The target is a DUF4258 domain-containing protein from Cyanophyceae, and the sequence used may represent just one domain of it. Its binding site brings together helices, strands and loops. All structures and binding effects described here are computed estimates, and only experiments could confirm them.

Target sequence: MNTHKQIQQIAATDELLDQAITLTPIRKPKDLNHLQRRQQQRAISNDMIRVAIAYGQQRSDRHGAIIYTLSDRQLKTSPYAKFTDTLRGLQVICLQDFQNLQILTTYWNFDSKRKARK

Starting binder sequence: SKEEVERLLRVFEARYERRFREEGPISLEEAFRMAMSLFRREMPGSSSEERFYFRFLALRIIKEYQRRHQ

A model of the two together, with the target as the first chain:
Amino acid sequence: MNTHKQIQQIAATDELLDQAITLTPIRKPKDLNHLQRRQQQRAISNDMIRVAIAYGQQRSDRHGAIIYTLSDRQLKTSPYAKFTDTLRGLQVICLQDFQNLQILTTYWNFDSKRKARK
Amino acid sequence: SKEEVERLLRVFEARYERRFREEGPISLEEAFRMAMSLFRREMPGSSSEERFYFRFLALRIIKEYQRRHQ
């Protein structure tokens, strides 16, 4: 079973993951499917995004965006600890609406991934 | 209502801070279970909006507290 499927199985029963969150990307001016293409280009599943939202360290910028970051620290104490090599460095940027989170983009922090693989 | 959720979050925050002060750090999962136990008991007829808002803010409270006390 590949790593993404193993993460999916754990995520399916993890109460910290909000399965009701609609992962609807905020539309870019020219690209309606921008988030989906970023996910495919970077091998980022919807479950990995939900993990980052639940377990990631969060901060807000001054424009109201919320940035979730998965680091080794958060991952080591989570149900996803054995997948740290796969998950470390994932960043998810959201806007919080009163009812949901809208995903602006997602990407890897390559400095974190590069350092951890040494 | 939003007001009921915010009042309950203040109750949760106070209980979490007391627990942390008296017994030390607890995991994100354990703190979240505290929050959801309180939410289910106090707002059993809650809407999906109220549930989302509570969950979101409870996680923010826990993560911020853990960040400050690393």

The site includes the target's Glu15–Asp18 loop, a helical stretch at Ile53–Tyr55, strand residues Gln58, Tyr68 and Gln96, and a loop bearing Phe98 and Gln99. The binder meets it mainly with its second and third helices. Each trial edits the parent sequence, meaning the best design so far. Residues are the binder's unless assigned to the target.

Is the Glu29Asp+Glu49Asp+Gln70Met variant a stronger binder than the parent sequence?

Prediction: No, much weaker. In the parent, Glu29 rests against target Leu16, Glu49 against target Gln99, and the terminal Gln70 hydrogen-bonds to target Arg73. Aspartate has a shorter reach, and methionine cannot replace that hydrogen bond. The variant has no reliable bound structure, so the cause is uncertain.

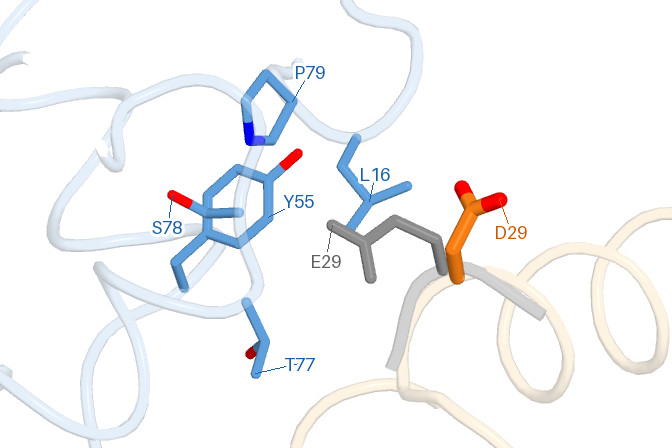
Glu29Asp near target Leu16 and Tyr55, with the old side chain gray, the new one orange and target residues blue. Here and below, any dashes link polar atoms that lie close in one sampled model; some don't hold up in repeat predictions, and the text doesn't count them.

What is Leu28Ile+Arg40Phe+Leu59Tyr likely to do to binding?

Prediction: Likely diminish it sharply. Leu28 sits against target Leu16 and Tyr55, Leu59 grazes target Ala54, and Arg40 has no lasting contact. Isoleucine's branching or tyrosine's bulk might disturb this nonpolar patch, but no dependable placement emerges to show it.

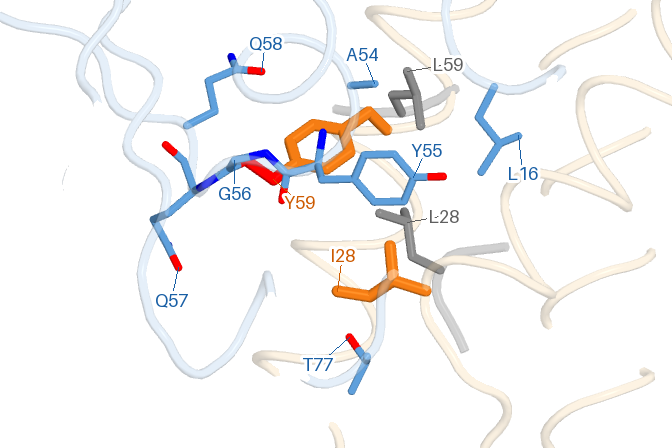
Leu59Tyr and Leu28Ile near target Leu16, Ala54 and Tyr55.

Does Arg40Pro+Glu49Gln make this a better or a worse binder?

Prediction: A far worse binder, with no clear docking arrangement. Glutamine keeps the size of Glu49, which touches target Gln99. Arg40 has no stable contact to lose, but proline lacks the backbone NH that a helix needs, so damage to the second helix is a plausible cause.

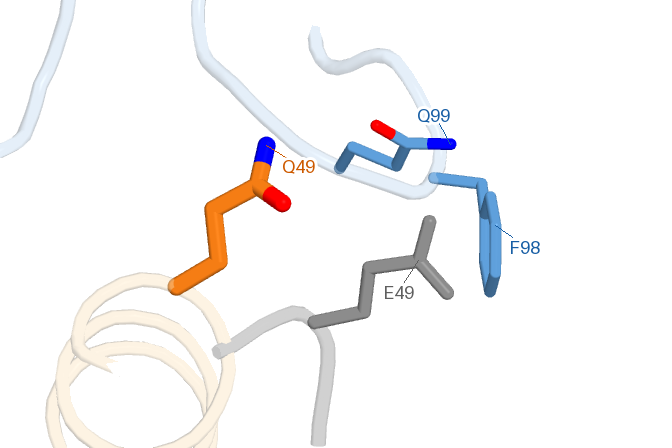
Glu49Gln, overlaid on the parent's pose, near target Phe98 and Gln99.

Does Phe32Met+Arg51Lys+Arg60Pro bind more strongly than the parent sequence?

Prediction: No, far more weakly. Phe32 covers target Glu15 and Leu16, Arg51 forms a salt bridge with target Asp18, and Arg60 leans on target Gln58. The variant cannot be placed with confidence. Proline within the third helix is a suspect, though losing the aromatic ring could also matter.

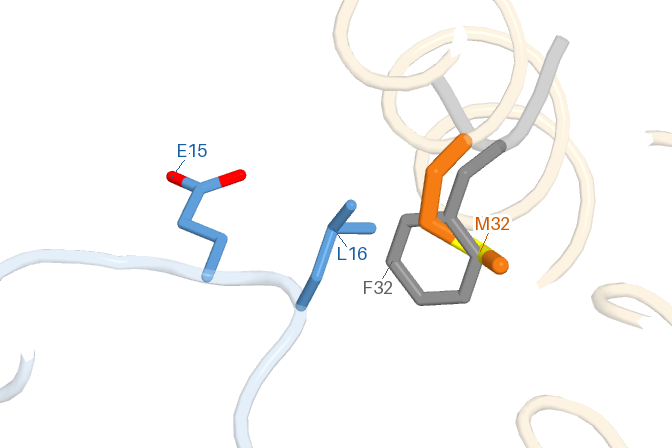
Phe32Met near target Glu15 and Leu16.

How is Glu49Lys+Phe52Trp+Arg55Phe likely to affect binding?

Prediction: Likely reduce it greatly, leaving the bound structure uncertain. Arg55 pairs with target Asp18 and hydrogen-bonds to the backbone of target Glu15 and Leu16, and phenylalanine can do neither. Tryptophan may also crowd the space Phe52 fills between target Ile21, Phe98 and Leu101, while Lys49 reverses a charge beside target Gln99.

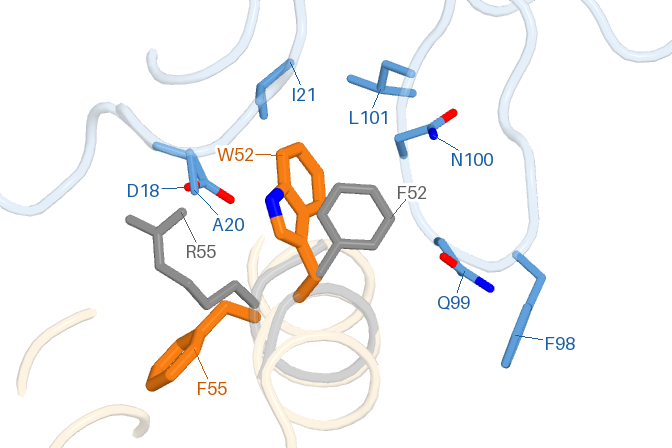
Phe52Trp and Arg55Phe, overlaid on the parent's pose, near target Asp18, Ile21 and Leu101.

Would Glu49Leu+Arg51Tyr+Arg67Leu give a better or a worse binder?

Prediction: A much worse binder. Tyrosine cannot keep Arg51's salt bridge to target Asp18, and leucines replace charged residues near target Gln99 and Gln57. Greasier side chains may suit these polar neighbors poorly, but no trustworthy complex is available to check.

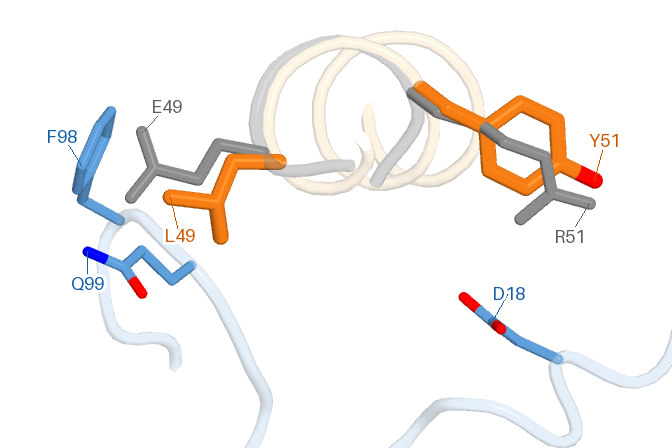
Glu49Leu and Arg51Tyr, overlaid on the parent's pose, near target Asp18, Phe98 and Gln99.

Is Glu29Pro+Leu59Gln+Arg60Lys stronger than the parent sequence?

Prediction: No, much weaker, and its placement is unresolved. Proline replaces a helical residue touching target Leu16, glutamine brings polarity beside target Ala54, and lysine keeps the charge near target Gln58. Either of the first two could upset local packing, although their effects cannot be separated.

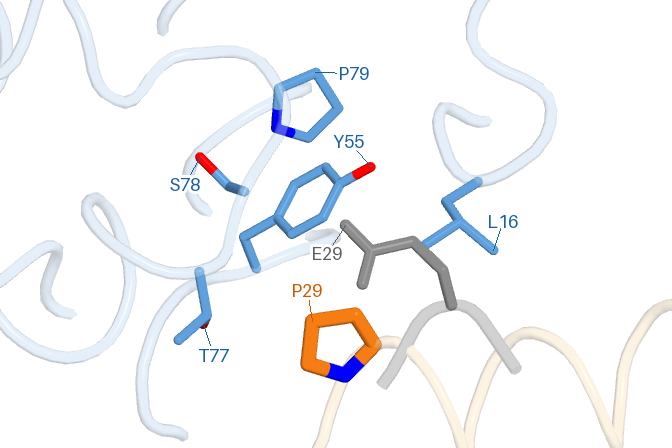
Glu29Pro near target Leu16, Tyr55 and Pro79.

What is Glu49Asp+Tyr53Arg likely to do to binding?

Prediction: Likely very little. Asp49 stays against target Gln99 and adds a hydrogen bond, while Arg53, like the tyrosine, only brushes target Phe98. Meanwhile Phe52 loses touch with target Phe98, and Arg60 with target Gln58, so gains and losses may cancel. Asp49 appears tolerable, which shifts suspicion in the first trial toward Glu29Asp or Gln70Met.

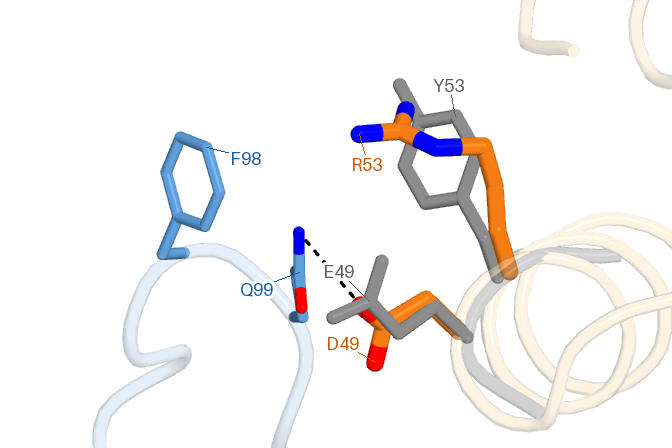
Glu49Asp and Tyr53Arg near target Phe98 and Gln99.

Does Leu28Phe+Leu59Asn turn this into a better or a worse binder?

Prediction: A far worse binder, with no convincing bound structure. Both leucines border the target patch of Leu16, Ala54 and Tyr55. One becomes bulkier and the other polar. Together with the earlier edits here, this suggests that the patch prefers leucine's shape and nonpolar character.

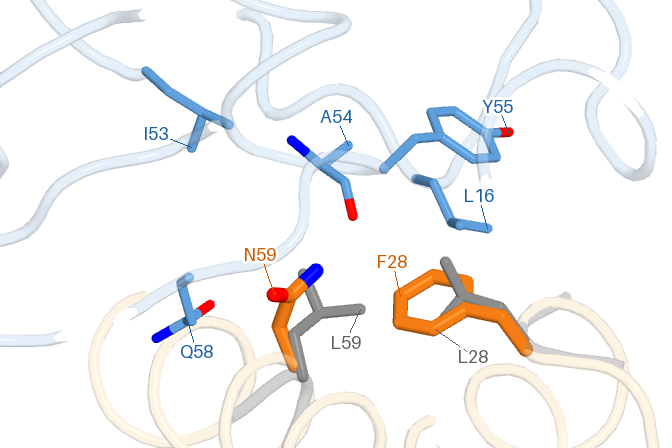
Leu28Phe and Leu59Asn, overlaid on the parent's pose, near target Leu16, Ala54 and Tyr55.

Is the Leu28Glu+Glu29Arg+Gln70Lys variant a stronger binder than its parent?

Prediction: No, far weaker. Glu28 puts a charge where leucine met target Leu16 and Tyr55, and Arg29 reverses the charge next door. Lys70 replaces a hydrogen-bond partner of target Arg73 with a like charge. Each could be costly, but the modelled complex is too uncertain to say which.

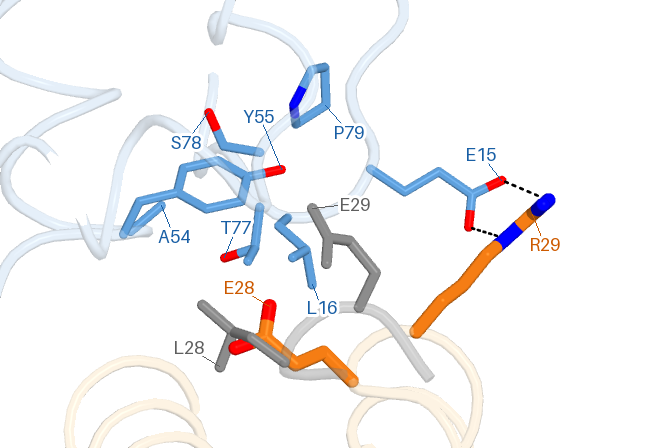
Glu29Arg and Leu28Glu near target Glu15, Leu16 and Tyr55.

What effect is Arg60Asn likely to have on binding?

Prediction: Likely enhance it. Arginine simply lay against target Gln58. Asparagine keeps that contact and adds a hydrogen bond to target Tyr68 and a backbone hydrogen bond with target Gln58. Phe56 now reaches target Tyr68, and Leu59 settles against target Leu16 and Ala54, suggesting that the shorter side chain lets the third helix seat more snugly. This single edit enters the parent sequence.

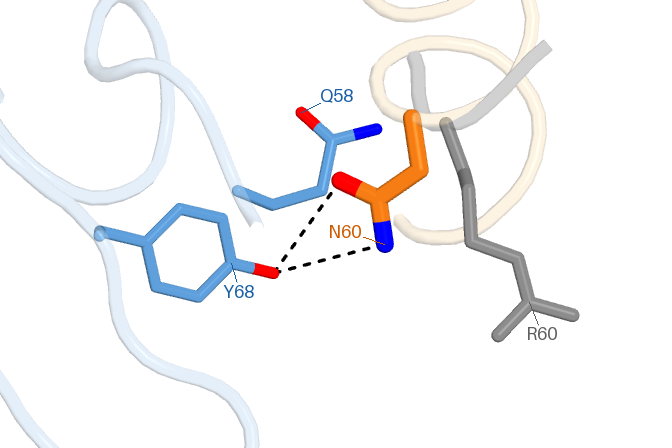
Arg60Asn near target Gln58 and Tyr68.

Does Arg33Asp+Tyr53Glu+Phe56Tyr make a better or a worse binder?

Prediction: A much worse binder, with no dependable placement. In the current parent, Arg33 forms a salt bridge with target Glu15, which aspartate would repel. Glu53 removes a ring from beside target Gln96 and Phe98. Tyr56 adds a hydroxyl among target Ile66, Tyr68 and Leu101, where room may be scarce.

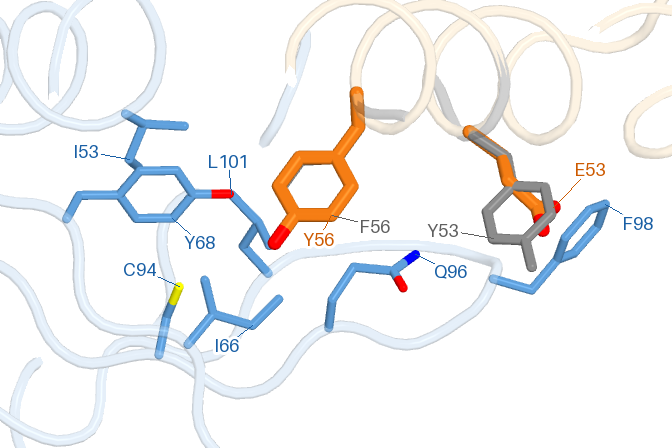
Phe56Tyr and Tyr53Glu, overlaid on the parent's pose, near target Tyr68, Gln96, Phe98 and Leu101.

Is Glu13Lys+Glu49Gln+Phe52Leu stronger than the parent sequence?

Prediction: Yes, stronger. Gln49 gives up touching target Gln99 but hydrogen-bonds to the backbone of target Phe98, using an amide that can donate where glutamate cannot. Leu52 keeps target Ile21 and Leu101, adds target Asp18 and releases the target's Phe98–Asn100 loop. Nearby, Glu50 gains target Phe98 and Tyr53 shifts toward target Asp97 and Leu101, though Phe56 loses target Ile66. Position 13 makes no steady contact either way. The credit cannot be divided, and all three edits are carried forward.

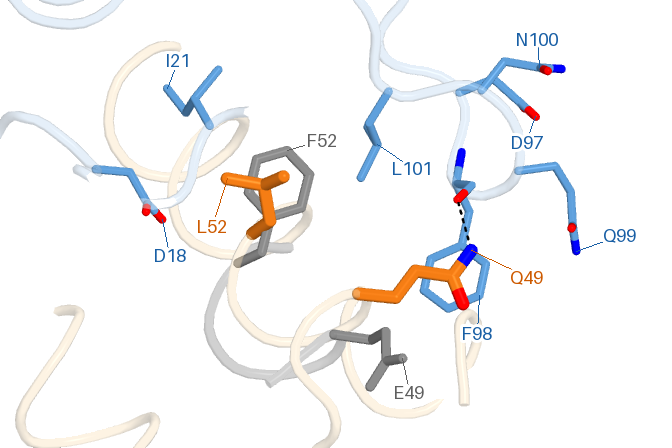
Phe52Leu and Glu49Gln near target Asp18, Ile21, Phe98 and Leu101.

What is Arg55Lys+Lys63Arg likely to do to binding?

Prediction: Likely diminish it greatly, despite preserving both charges. Arg55 grips target Asp18 and the adjoining backbone, while Lys63 hydrogen-bonds to the backbone of target Ile53, Ala54 and Gly56. Lysine's compact tip may fit that cluster of carbonyls better than arginine's broad one, though no reliable complex shows this.

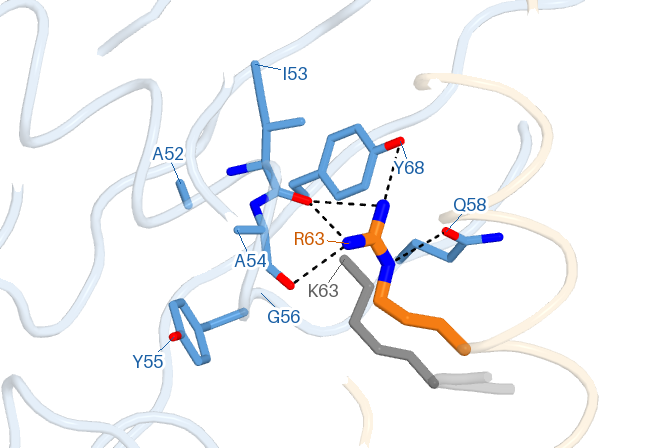
Lys63Arg near target Ile53, Ala54, Tyr55 and Gly56.

Would Ser37Ala+Arg55Lys+Glu64Asn give a better or a worse binder?

Prediction: Neither; it stays comparable, and the parent is retained. Lys55 keeps the salt bridge to target Asp18 but loses arginine's backbone hydrogen bonds. Asn64 gains a hydrogen bond to target Gln58, and position 37 stays out of contact. Since Lys55 is tolerated here, Lys63Arg becomes the likelier cause of the previous drop.

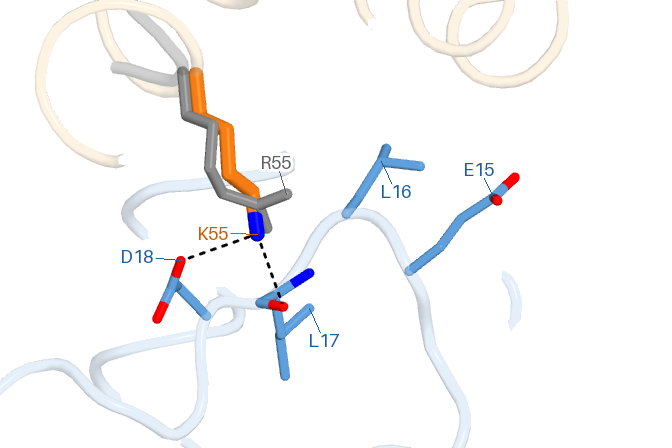
Arg55Lys near target Glu15, Leu16, Leu17 and Asp18.

Does the Lys2Glu+Phe56Leu variant bind more strongly than its parent?

Prediction: Yes, more strongly. Position 2, in the first helix, touches target Phe98 with either charge. Leu56 keeps target Gln96 but drops the ring's contacts with target Ile21 and Ile53, while Arg55 gains a hydrogen bond to the backbone of target Leu17. Less bulk may ease the fit, though the contacts do not clearly explain the gain. Both edits are kept.

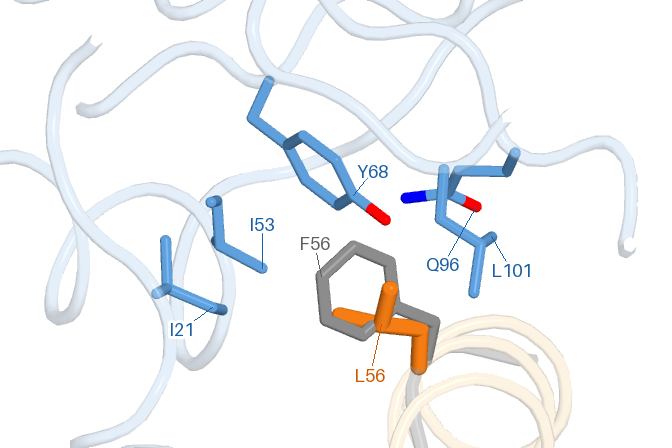
Phe56Leu near target Ile21, Ile53, Gln96 and Leu101.

How is Ser1Gly+Arg55Lys+Leu57Gln likely to affect binding?

Prediction: Likely enhance it. Leu57 only skimmed target Gln96, whereas glutamine hydrogen-bonds to it, a natural pairing of amides. Lys55 again trades away backbone hydrogen bonds while holding target Asp18, and position 1 still just grazes target Phe98. Gln49 gains a bond to the backbone of target Gln99, Leu56 takes over target Leu101 from Leu52 and Tyr53, and Arg51 loses its salt bridge. Gln57 is a plausible contributor but is not tested alone. All three edits join the parent sequence.

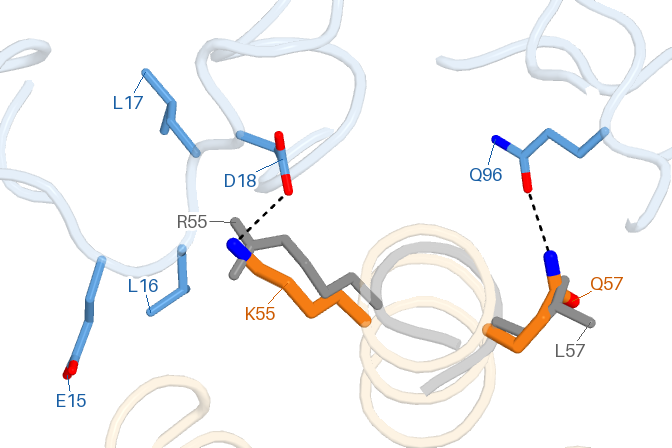
Arg55Lys and Leu57Gln near target Glu15, Asp18 and Gln96.

Does Tyr53Lys+Lys55Tyr+Glu64Tyr make this a better or a worse binder?

Prediction: A far worse binder, with no settled bound structure. Tyr55 removes the remaining salt bridge to target Asp18, echoing the earlier phenylalanine there. Lys53 gives up ring packing against target Asp97 and Phe98, and Tyr64 adds bulk near target Gln57 and Gln58. The lost charge pair is a likely factor.

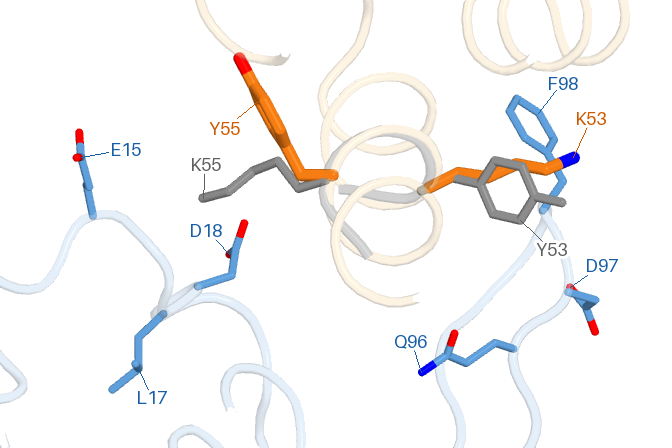
Lys55Tyr and Tyr53Lys, overlaid on the parent's pose, near target Asp18, Asp97 and Phe98.

The best design overall carries Ser1Gly+Lys2Glu+Glu13Lys+Glu49Gln+Phe52Leu+Arg55Lys+Phe56Leu+Leu57Gln+Arg60Asn. It has a confidently modelled interface and is predicted to bind far better than the starting binder.

Final binder sequence: GEEEVERLLRVFKARYERRFREEGPISLEEAFRMAMSLFRREMPGSSSQERLYFKLQALNIIKEYQRRHQ

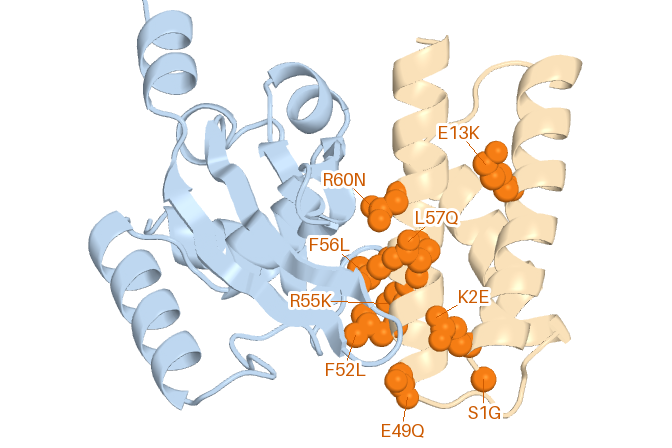
The final complex, with the target pale blue, the binder pale orange and side chains that differ from the start as orange spheres.

Against this target, the predictions favor a third helix that combines moderate nonpolar side chains with well-placed amides. Leucines at 52 and 56 meet target Ile21 and Leu101, while Leu28, Phe32 and Leu59 gather around target Leu16. Gln49 bonds to the target's Phe98–Gln99 loop beside the ring of Tyr53, Gln57 bonds to target Gln96, and Asn60, the only gain traced to a single edit, engages target Gln58, Tyr68 and Gln96. Positive charges belong at 33 and 55, facing target Glu15 and Asp18, and lysine specifically appears to suit the target backbone opposite 63.

The predictions disfavor prolines in the helices, replacing Leu28 or Leu59, larger rings at 52 or 56, aromatics at 55, an acid at 33 and arginine at 63. Each of those warnings is an inference from edits made in combination.